# Side-chain edits in a minibinder against Saccharopolyspora ribonucleoside-diphosphate reductase

The binder covers a largely helical surface of Saccharopolyspora ribonucleoside-diphosphate reductase, where methionines and aromatic side chains lie bordered by charged residues and loops. The target sequence may represent one domain of the enzyme. All structures and binding effects described here are computed, and none has been measured.

Target sequence: MKRSDRSGSVGIAEVTVTPTITRRRLPRVRSGQRISASVGGVDLEVIMDLDNDGQLCDIHLPESGPHGSFQHGMLSAYVSMMSLALRYGAPLEEIVDRFVHTRFEPSGYTDDPDIPRAASVVDYLARRIALDFLPRTRQEMLGIAPGTRAVA

Starting binder: DDDDDDFEEALRKLRRMQRAIKEKLDDSDDDDDDDEDYPFYAWLYDEADFFIRLLERIRRARRQ

Predicted complex (target, then binder):
């Protein structure tokens, strides 16, 4: 039985009950990209898996890359939880907006020609995700791509 | 509801991570700037909190 705190706010005798939405399953065969970059002299590697529509559905750190520190383990777990949220329909833009422009060391020049400088490794990751997976208008609103002055 | 159990497991993992980060932050002296990892742990603490609240919001929306 479902318990509702808002009885009486609905004008219908019984609101159509939406079944609990199961989380999306990742495809058995996934397309993906391994991104390698240097940010302020520090190497970053991530794997980004796509669903059948080409949308980002999972992000994780490679097990064979530079790692072994507490920071690597915590970042890996955090990215895994981000992937869980994406599978339950969290807006990718909200996640990107959270960590774009984050400033901490290492920072500075990157070897990614689309992102010449980054304020941190996580800022770089947010910008890479936005450039690859968000519409241009959202990139502009987040300050990642140059805005257009004209509206079509 | 197996998906609710997955949410609770995910929240438990995030809360464990946040506590571990808090321990690192508490080990740092606030007036000591020789810990170059402090800004990273401070950021990660806030991100864990953000993600916990995001999952709680999605869970609440699913129960409507």
């Amino acid at each position: 039985m479902k318990r509702s705190d808002r009885s009486g706010s609905v004008g219908i005798a019984e609101v159509t009950v939406t079944p609990t939405i199961t989380r999306r399953r990742l495809p058995r065969v996934r397309s993906g990209q391994r991104i390698s970059a240097s940010v302020g002299g520090v190497d970053l590697e991530v794997i980004m898996d796509l669903d059948n529509d080409g949308q980002l559905c999972d992000i994780h750190l490679p097990e064979s890359g530079p790692h072994g520190s507490f920071q690597h383990g915590m970042l890996s777990a955090y990215v895994s939880m981000m992937s869980l949220a994406l599978r339950y329909g969290a807006p990718l833009e909200e996640i990107v907006d959270r960590f774009v422009h984050t400033r901490f060391e290492p920072s500075g020049y990157t070897d990614d020609p689309d992102i010449p400088r980054a304020a941190s490794v996580v800022d770089y990751l947010a910008r890479r995700i936005a450039l690859d997976f968000l519409p241009r208008t959202r990139q502009e609103m987040l300050g990642i791509a140059p805005g257009t002055r004209a509206v079509a | 509801d197996d998906d609710d159990d997955d949410f609770e497991e995910a929240l438990r993992k995030l809360r464990r991570m946040q506590r571990a980060i808090k321990e690192k932050l508490d080990d740092s002296d606030d007036d000591d700037d020789d810990d170059e990892d402090y800004p990273f742990y401070a950021w990660l603490y806030d991100e864990a909190d953000f993600f916990i609240r995001l999952l709680e919001r999605i869970r609440r929306a699913r129960r409507q």

The 64-residue binder meets this surface with two helices. Every edit is to the binder, and each variant is built from and compared with the incumbent, the best design so far.

## Variant 1

Phe7→Lys with Arg53→Asp is predicted to be neutral. In the first helix, Lys7 rests against target Tyr88 as the phenyl ring did, plausibly through its hydrocarbon stem. Position 53, in the second helix, has no lasting target contact with either charge. The starting design remains the incumbent.

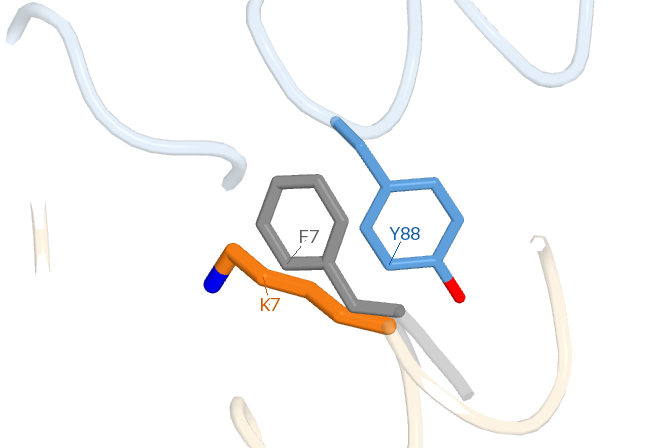
Phe7→Lys beside target Tyr88, with the old binder laid onto the new pose; the old side chain is gray, the new one orange and target residues blue. Each close-up shows one of several predicted models, with close polar atoms joined by dashes; the description keeps to bonds found in a majority of the models.

## Variant 2

The combination of Lys13→Phe, Leu14→Phe, Ala20→Gly and Leu44→Val is disfavored by the calculation. In the incumbent, Leu14 touches target Met81, Leu44 touches target Met74 and Tyr78, and positions 13 and 20 lack stable contacts. The variant cannot be placed reliably. Changing either leucine's shape may spoil the fit, and glycine may loosen the first helix.

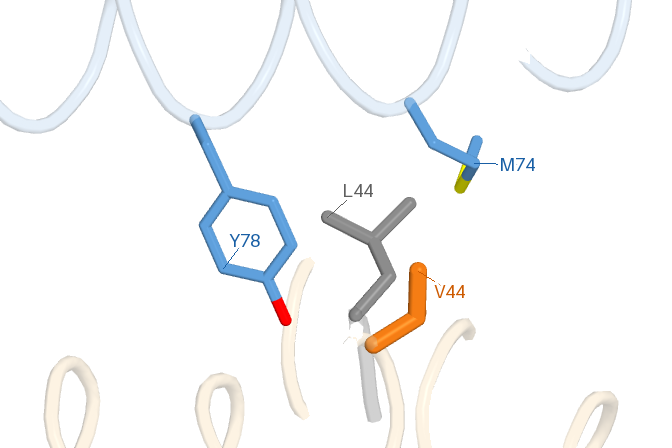
Leu44→Val with target Met74 and Tyr78.

## Variant 3

With Asp3→Ser, Phe51→Tyr, Arg53→Gln and Leu55→Met, predicted binding is unchanged. Tyr51 keeps the phenylalanine's contacts with target Tyr78, Met81, Met82 and Ala85, while position 55 moves from target Ala85 to Tyr88. Ser3 and Gln53 stay unengaged. The binder shifts, losing the Arg57 salt bridge to target Glu94 and the Ile58 contact with target Ala90. The incumbent stays.

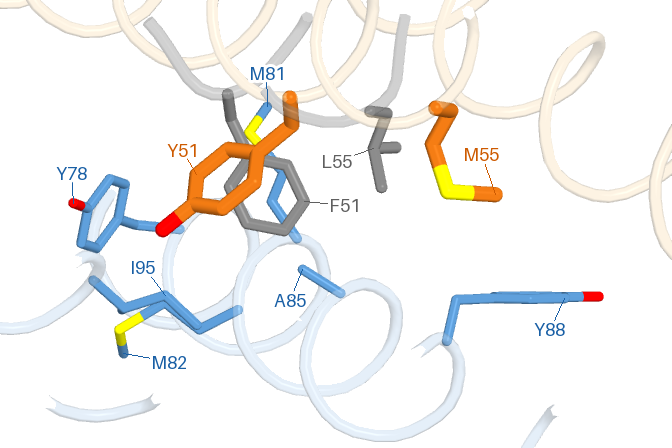
Phe51→Tyr and Leu55→Met near target Tyr78, Met81, Met82, Ala85 and Tyr88.

## Variant 4

Ala10→Tyr with Leu44→Ile gives a predicted loss. Ala10 only grazes target Leu84, and Leu44 lies against target Met74 and Tyr78; the variant's binding mode is uncertain. Tyrosine may be too bulky at position 10, or isoleucine, branched near the backbone like valine, may suit position 44 poorly.

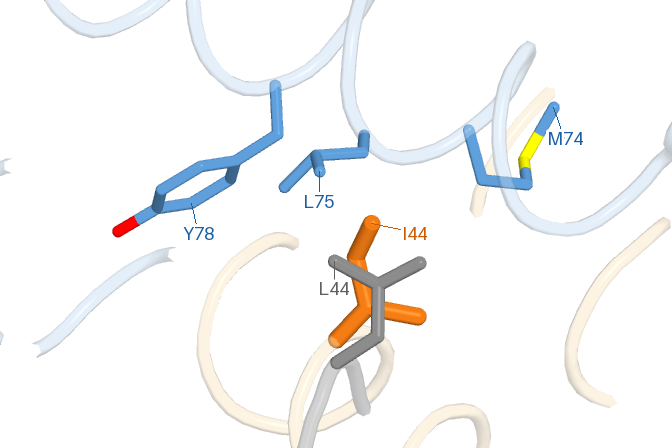
Leu44→Ile with target Met74, Leu75 and Tyr78.

## Variant 5

Leu54→Phe with Ile58→Val is predicted to be tolerated, without gain. Both original side chains touch target Ala90. Phe54 keeps that contact and also reaches target Val17, Pro19, Ala85 and Tyr88, while Val58 turns to target Pro19 and Tyr88. Loss of the Arg57 salt bridge may offset the wider hydrophobic coverage. Neither edit is kept.

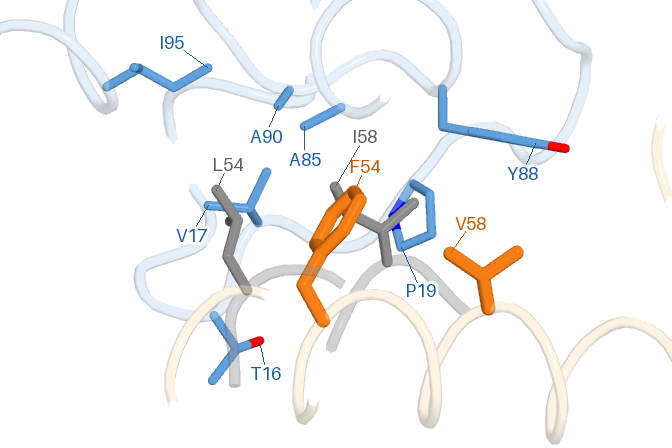
Leu54→Phe and Ile58→Val among target Val17, Pro19, Ala85, Tyr88 and Ala90.

## Variant 6

Together, Asp3→Lys, Glu47→Ile, Phe51→Trp and Arg57→His are predicted to be severely damaging. No dependable complex emerges. Beyond changing peripheral Asp3, the edits remove the charges that pair Glu47 with target Arg98 and Arg57 with target Glu94. They also enlarge the ring facing target Met81 and Met82, so crowding and lost charge pairing could both contribute.

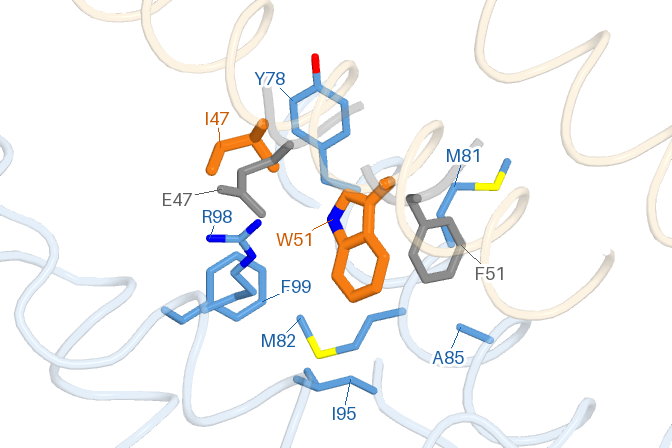
Phe51→Trp and Glu47→Ile near target Tyr78, Met81, Met82 and Arg98.

## Variant 7

Asp3→Asn, Leu44→Ala, Glu47→Tyr and Arg62→Trp leave predicted binding unchanged. Tyr47 gives up the salt bridge but lies among target Tyr78, Arg98, Phe99 and Val122 and hydrogen-bonds to target Thr102. Ala44 trades leucine's hydrophobic contacts for a backbone-mediated hydrogen bond with target Tyr78. Formerly marginal positions engage too: Asn3 meets target Tyr88, and Trp62 covers target Ile21, Thr22 and Arg23. These gains may only balance the losses, and the incumbent stands.

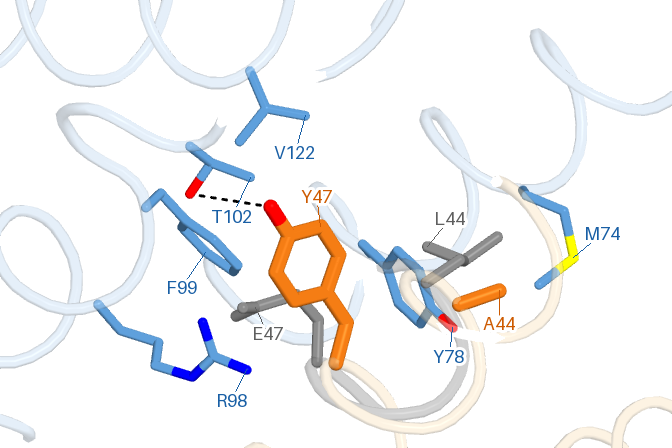
Glu47→Tyr and Leu44→Ala near target Met74, Tyr78, Arg98, Phe99 and Thr102.

## Variant 8

Asp6→Phe with Asp46→Phe is predicted to be deleterious. Asp6 had formed a salt bridge with target Arg23, and Asp46 a backbone-mediated hydrogen bond with target Arg98. The variant has no well-defined placement. Large nonpolar rings may be poor replacements for small acids beside these arginines.

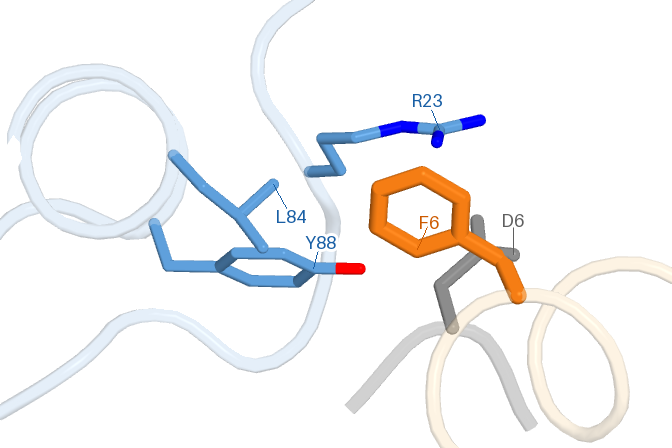
Asp6→Phe with target Arg23, Leu84 and Tyr88.

## Variant 9

The set Ala20→Glu, Asp46→Thr, Glu47→Gly and Arg57→Ala is predicted to be neutral. Thr46 keeps the backbone interaction with target Arg98 and adds a hydrogen bond to it, while Glu20 brushes target Met74. The salt bridges from positions 47 and 57 disappear, suggesting that neither is indispensable. The binder shifts, bringing Ala10 and Lys13 onto target Met81 but drawing Phe51 off target Ala85. The incumbent is retained.

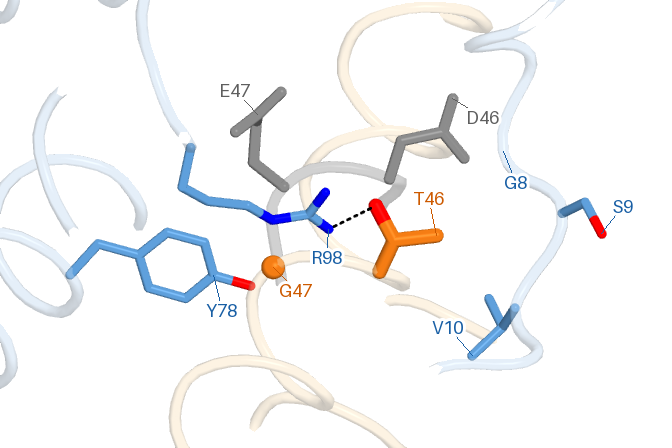
Glu47→Gly and Asp46→Thr near target Tyr78 and Arg98.

## Variant 10

Predicted binding is reduced by Met17→Leu with Phe51→Trp. Met17 had rested on target Ala77, and Phe51 among target Tyr78, Met81, Met82 and Ala85. The new arrangement is unresolved. Both variants carrying Trp51 lose ground, which suggests that its ring is too large, although neither isolates it.

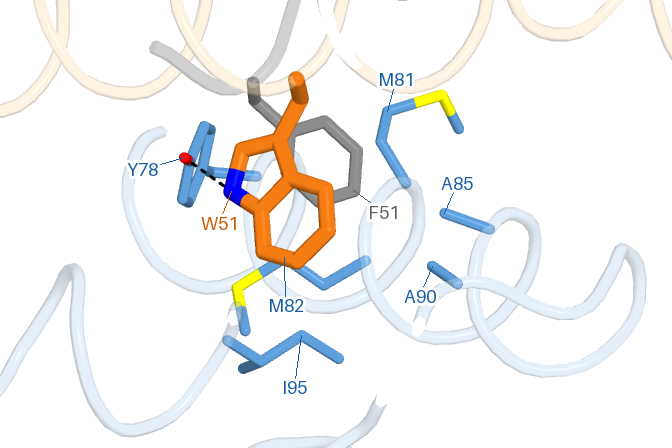
Phe51→Trp with target Tyr78, Met81, Met82 and Ala85.

## Variant 11

The calculation disfavors Asp3→Glu, Glu47→Met, Ala48→Leu and Phe50→Arg in combination. Positions 3 and 48 had little or no target contact, whereas Glu47 and Phe50 both met target Arg98. No trustworthy complex is obtained. Removing an acid and adding an arginine beside that positive charge may cause repulsion.

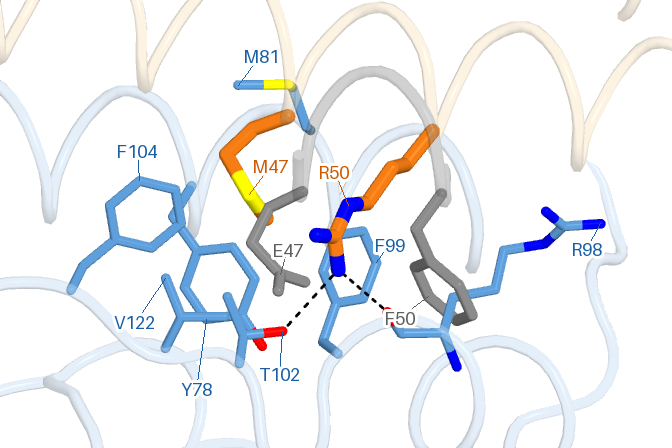
Glu47→Met and Phe50→Arg near target Tyr78, Arg98 and Phe99.

## Variant 12

A predicted loss follows Glu47→Asp with Phe51→Val. Asp47 preserves the salt bridge to target Arg98 and adds a hydrogen bond to target Tyr78. Val51, however, only skims target Met81 and loses the ring's other contacts. An underfilled hydrophobic site is the likelier cause.

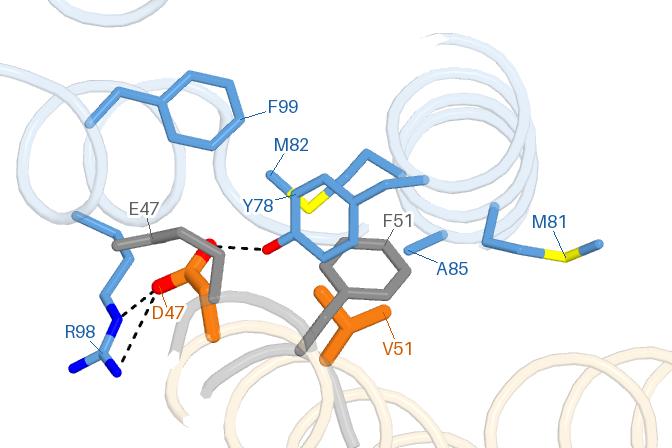
Glu47→Asp and Phe51→Val near target Tyr78, Met81 and Arg98.

## Variant 13

Phe40→Gln with Glu47→Ala gives a large predicted gain. Phe40 touched target Phe104, whereas the flexible Gln40 spans target Phe70, Met74 and Phe104. Ala47 abandons the salt bridge and sits against target Phe99. Further along the second helix, Phe50 gains target Glu94 and Ile95, and Leu54 gains target Pro91. The helix may seat more closely, though glycine at 47 brought no gain in variant 9 and neither edit can be credited alone. This variant becomes the incumbent.

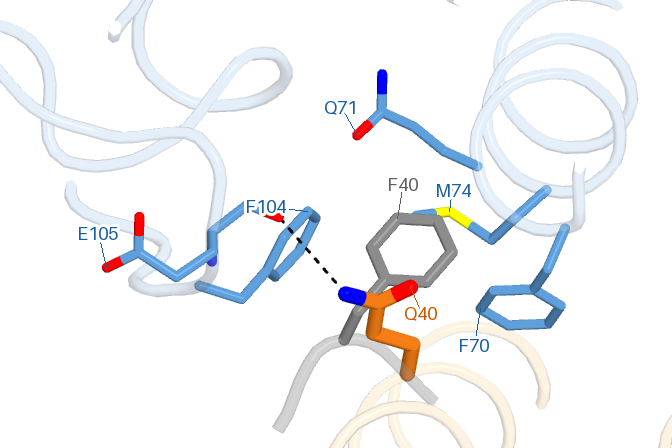
Phe40→Gln with target Phe70, Met74, Phe104 and Glu105.

## Variant 14

Trp43→Tyr with Arg62→Asn is disfavored by the calculation. Tyr43 keeps target Thr102 and Phe104 and hydrogen-bonds to the backbone of target Arg103, but loses tryptophan's reach to target Met74, Tyr78, Phe99 and Val122. Asn62 extends its position's contact from target Ile21 to Pro19 and Thr20, and hydrogen-bonds to the Ile21 backbone. With gains and losses mixed, the contacts do not settle the cause.

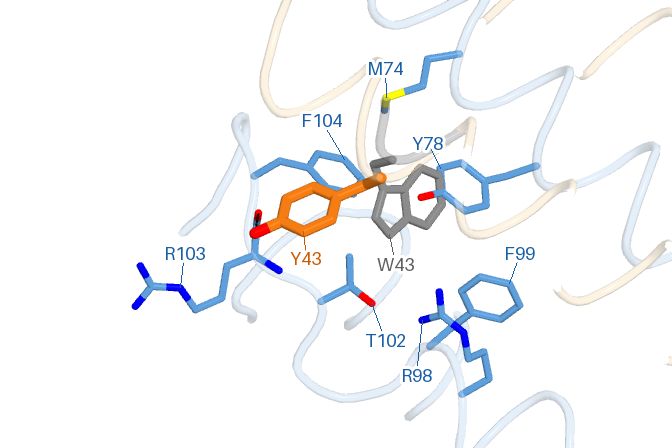
Trp43→Tyr near target Met74, Tyr78, Thr102, Arg103 and Phe104.

## Variant 15

With Phe7→Tyr and Ile58→Phe, predicted binding is reduced. Tyr7 stays against target Tyr88 and adds hydrogen bonds to the target backbone at Thr22 and Tyr88. Phe58 broadens isoleucine's contact with target Ala90 to include Gly89 and Pro91. These added contacts do not explain the decline.

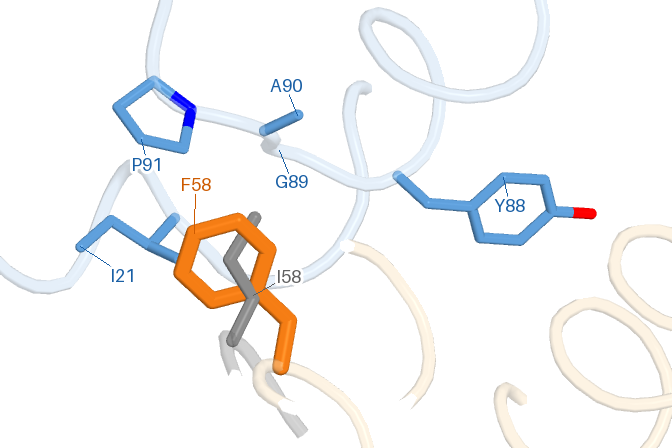
Ile58→Phe beside target Gly89, Ala90 and Pro91.

## Variant 16

Phe7→Ala with Leu14→Thr is predicted to be neutral. Ala7 scarcely reaches target Tyr88, Thr14 keeps target Met81 but loses Leu84, and Gln40 leaves target Phe104. That both side chains can shrink suggests a modest role for these first-helix contacts. The incumbent is unchanged.

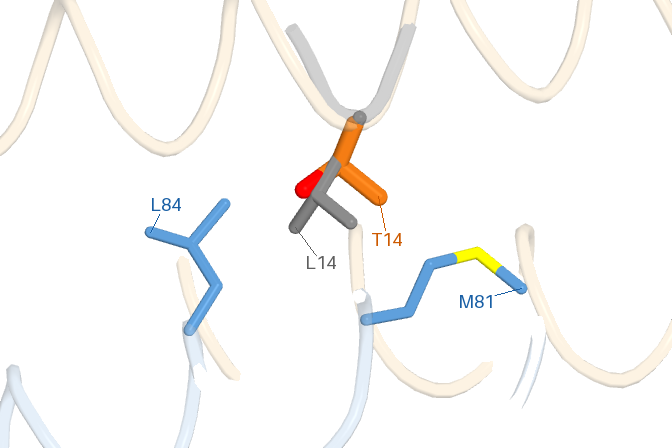
Leu14→Thr with target Met81 and Leu84.

## Variant 17

Leu44→Asp, Phe51→Tyr, Arg57→Lys and Arg59→Gln together produce a large predicted loss. The variant's position on the target is uncertain. Lys57 preserves the charge that paired with target Glu94, and Arg59 had no persistent contact. Asp44 is more suspect, since it puts a charge where leucine met target Met74, Tyr78 and Met81. Tyr51 was tolerated in variant 3, but its hydroxyl may fit less well now that the site includes target Ile95 and Phe99.

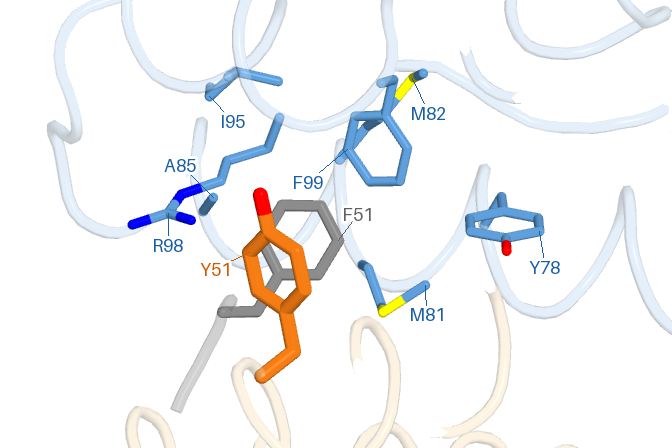
Phe51→Tyr among target Tyr78, Met81, Met82, Ile95 and Phe99.

## Variant 18

Asp3→Asn with Phe51→Arg is strongly disfavored by the calculation. No reliable binding mode is found. Asp3 touches target Ile21 in the incumbent, but asparagine was tolerated there in variant 7. The likelier problem is arginine's charge in the hydrophobic site that Phe51 filled, lined by target Met81, Met82, Ile95 and Phe99.

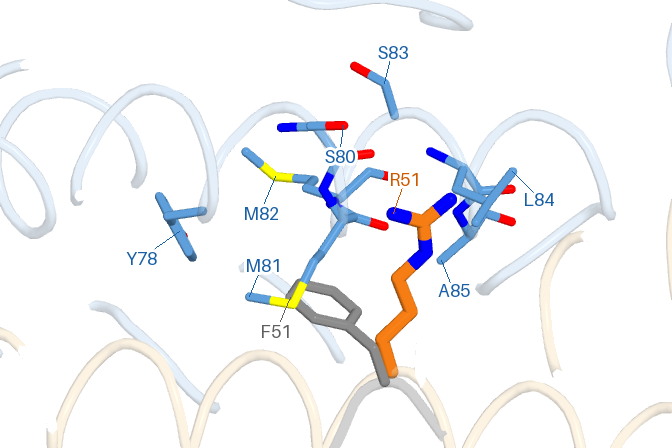
Phe51→Arg near target Tyr78, Met81, Met82 and Ala85, with the variant laid onto the earlier design's pose.

## Variant 19

Predicted binding is improved by Asp6→Ala, Asp37→Ala, Pro39→Asn and Trp43→His. Ala6 loses the salt bridge to target Arg23 and most contact with Tyr88, Ala37 leaves target Phe70, and the newly engaged Asn39 grazes target Arg103 and Phe104. His43 covers less than tryptophan, keeping target Thr102 and Phe104 while hydrogen-bonding to the Arg103 backbone.

Tyr43 made those same contacts in the disfavored variant 14, so they seem insufficient to explain the gain. Here Glu36 also hydrogen-bonds to the backbone of target Glu105, and replacing proline may help the start of the second helix settle against that loop. This variant becomes the incumbent.

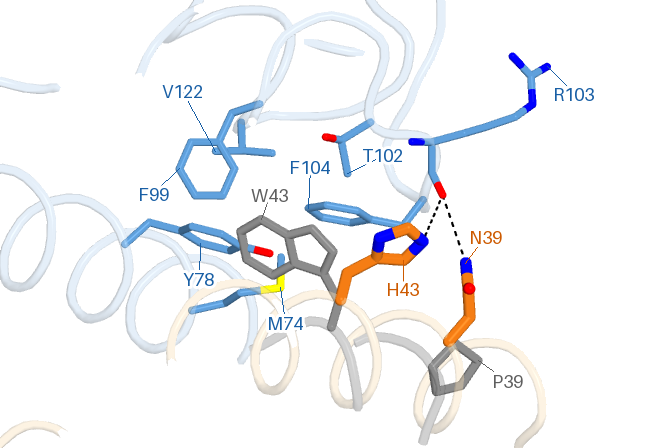
Trp43→His and Pro39→Asn near target Thr102, Arg103 and Phe104.

## The resulting design

Variant 19 is the best overall, with a confidently modelled interface and a large predicted gain over the start. It carries Phe40→Gln and Glu47→Ala from variant 13, plus Asp6→Ala, Asp37→Ala, Pro39→Asn and Trp43→His.

Final binder: DDDDDAFEEALRKLRRMQRAIKEKLDDSDDDDDDDEAYNQYAHLYDAADFFIRLLERIRRARRQ

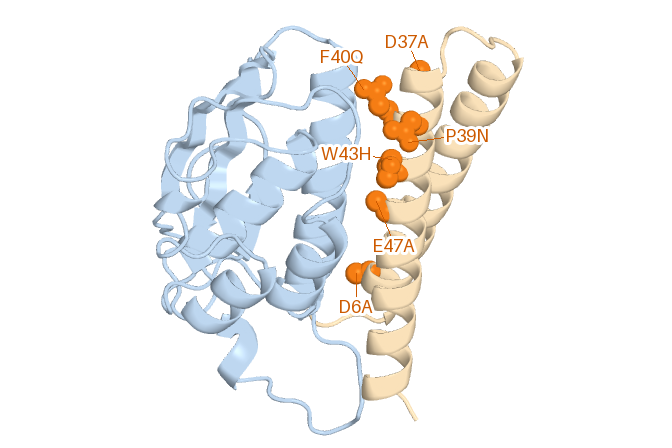
The whole final complex, with the target pale blue, the binder pale orange and side chains that differ from the start as orange spheres.

## What the predictions favor

Because every variant combines edits, preferences at single positions are inferences. The second helix carries most of the interface. At its center, the predictions favor phenylalanine at 51 among target Met81, Met82, Ala85, Ile95 and Phe99, supported by Phe50 over target Ile95 and Arg98, Leu44 against target Ala77 and Tyr78, and a small alanine at 47. Nonpolar Leu54 and Ile58 cover target Ala90.

Near the start of that helix, the favored design uses polar Glu36, Gln40 and His43, which hydrogen-bond to the backbone of the target's Arg103–Glu105 loop. The first helix adds hydrophobic contact through Phe7, Ala10, Leu14 and Met17, with smaller residues tolerated at 7 and 14. Salt bridges appear secondary: Arg57 still pairs with target Glu94, but those from positions 6 and 47 are gone.

The predictions argue against tryptophan, valine or arginine at 51, against valine, isoleucine or aspartate at 44, and against a positive charge at 50. Larger side chains and additional contacts do not by themselves bring a predicted gain.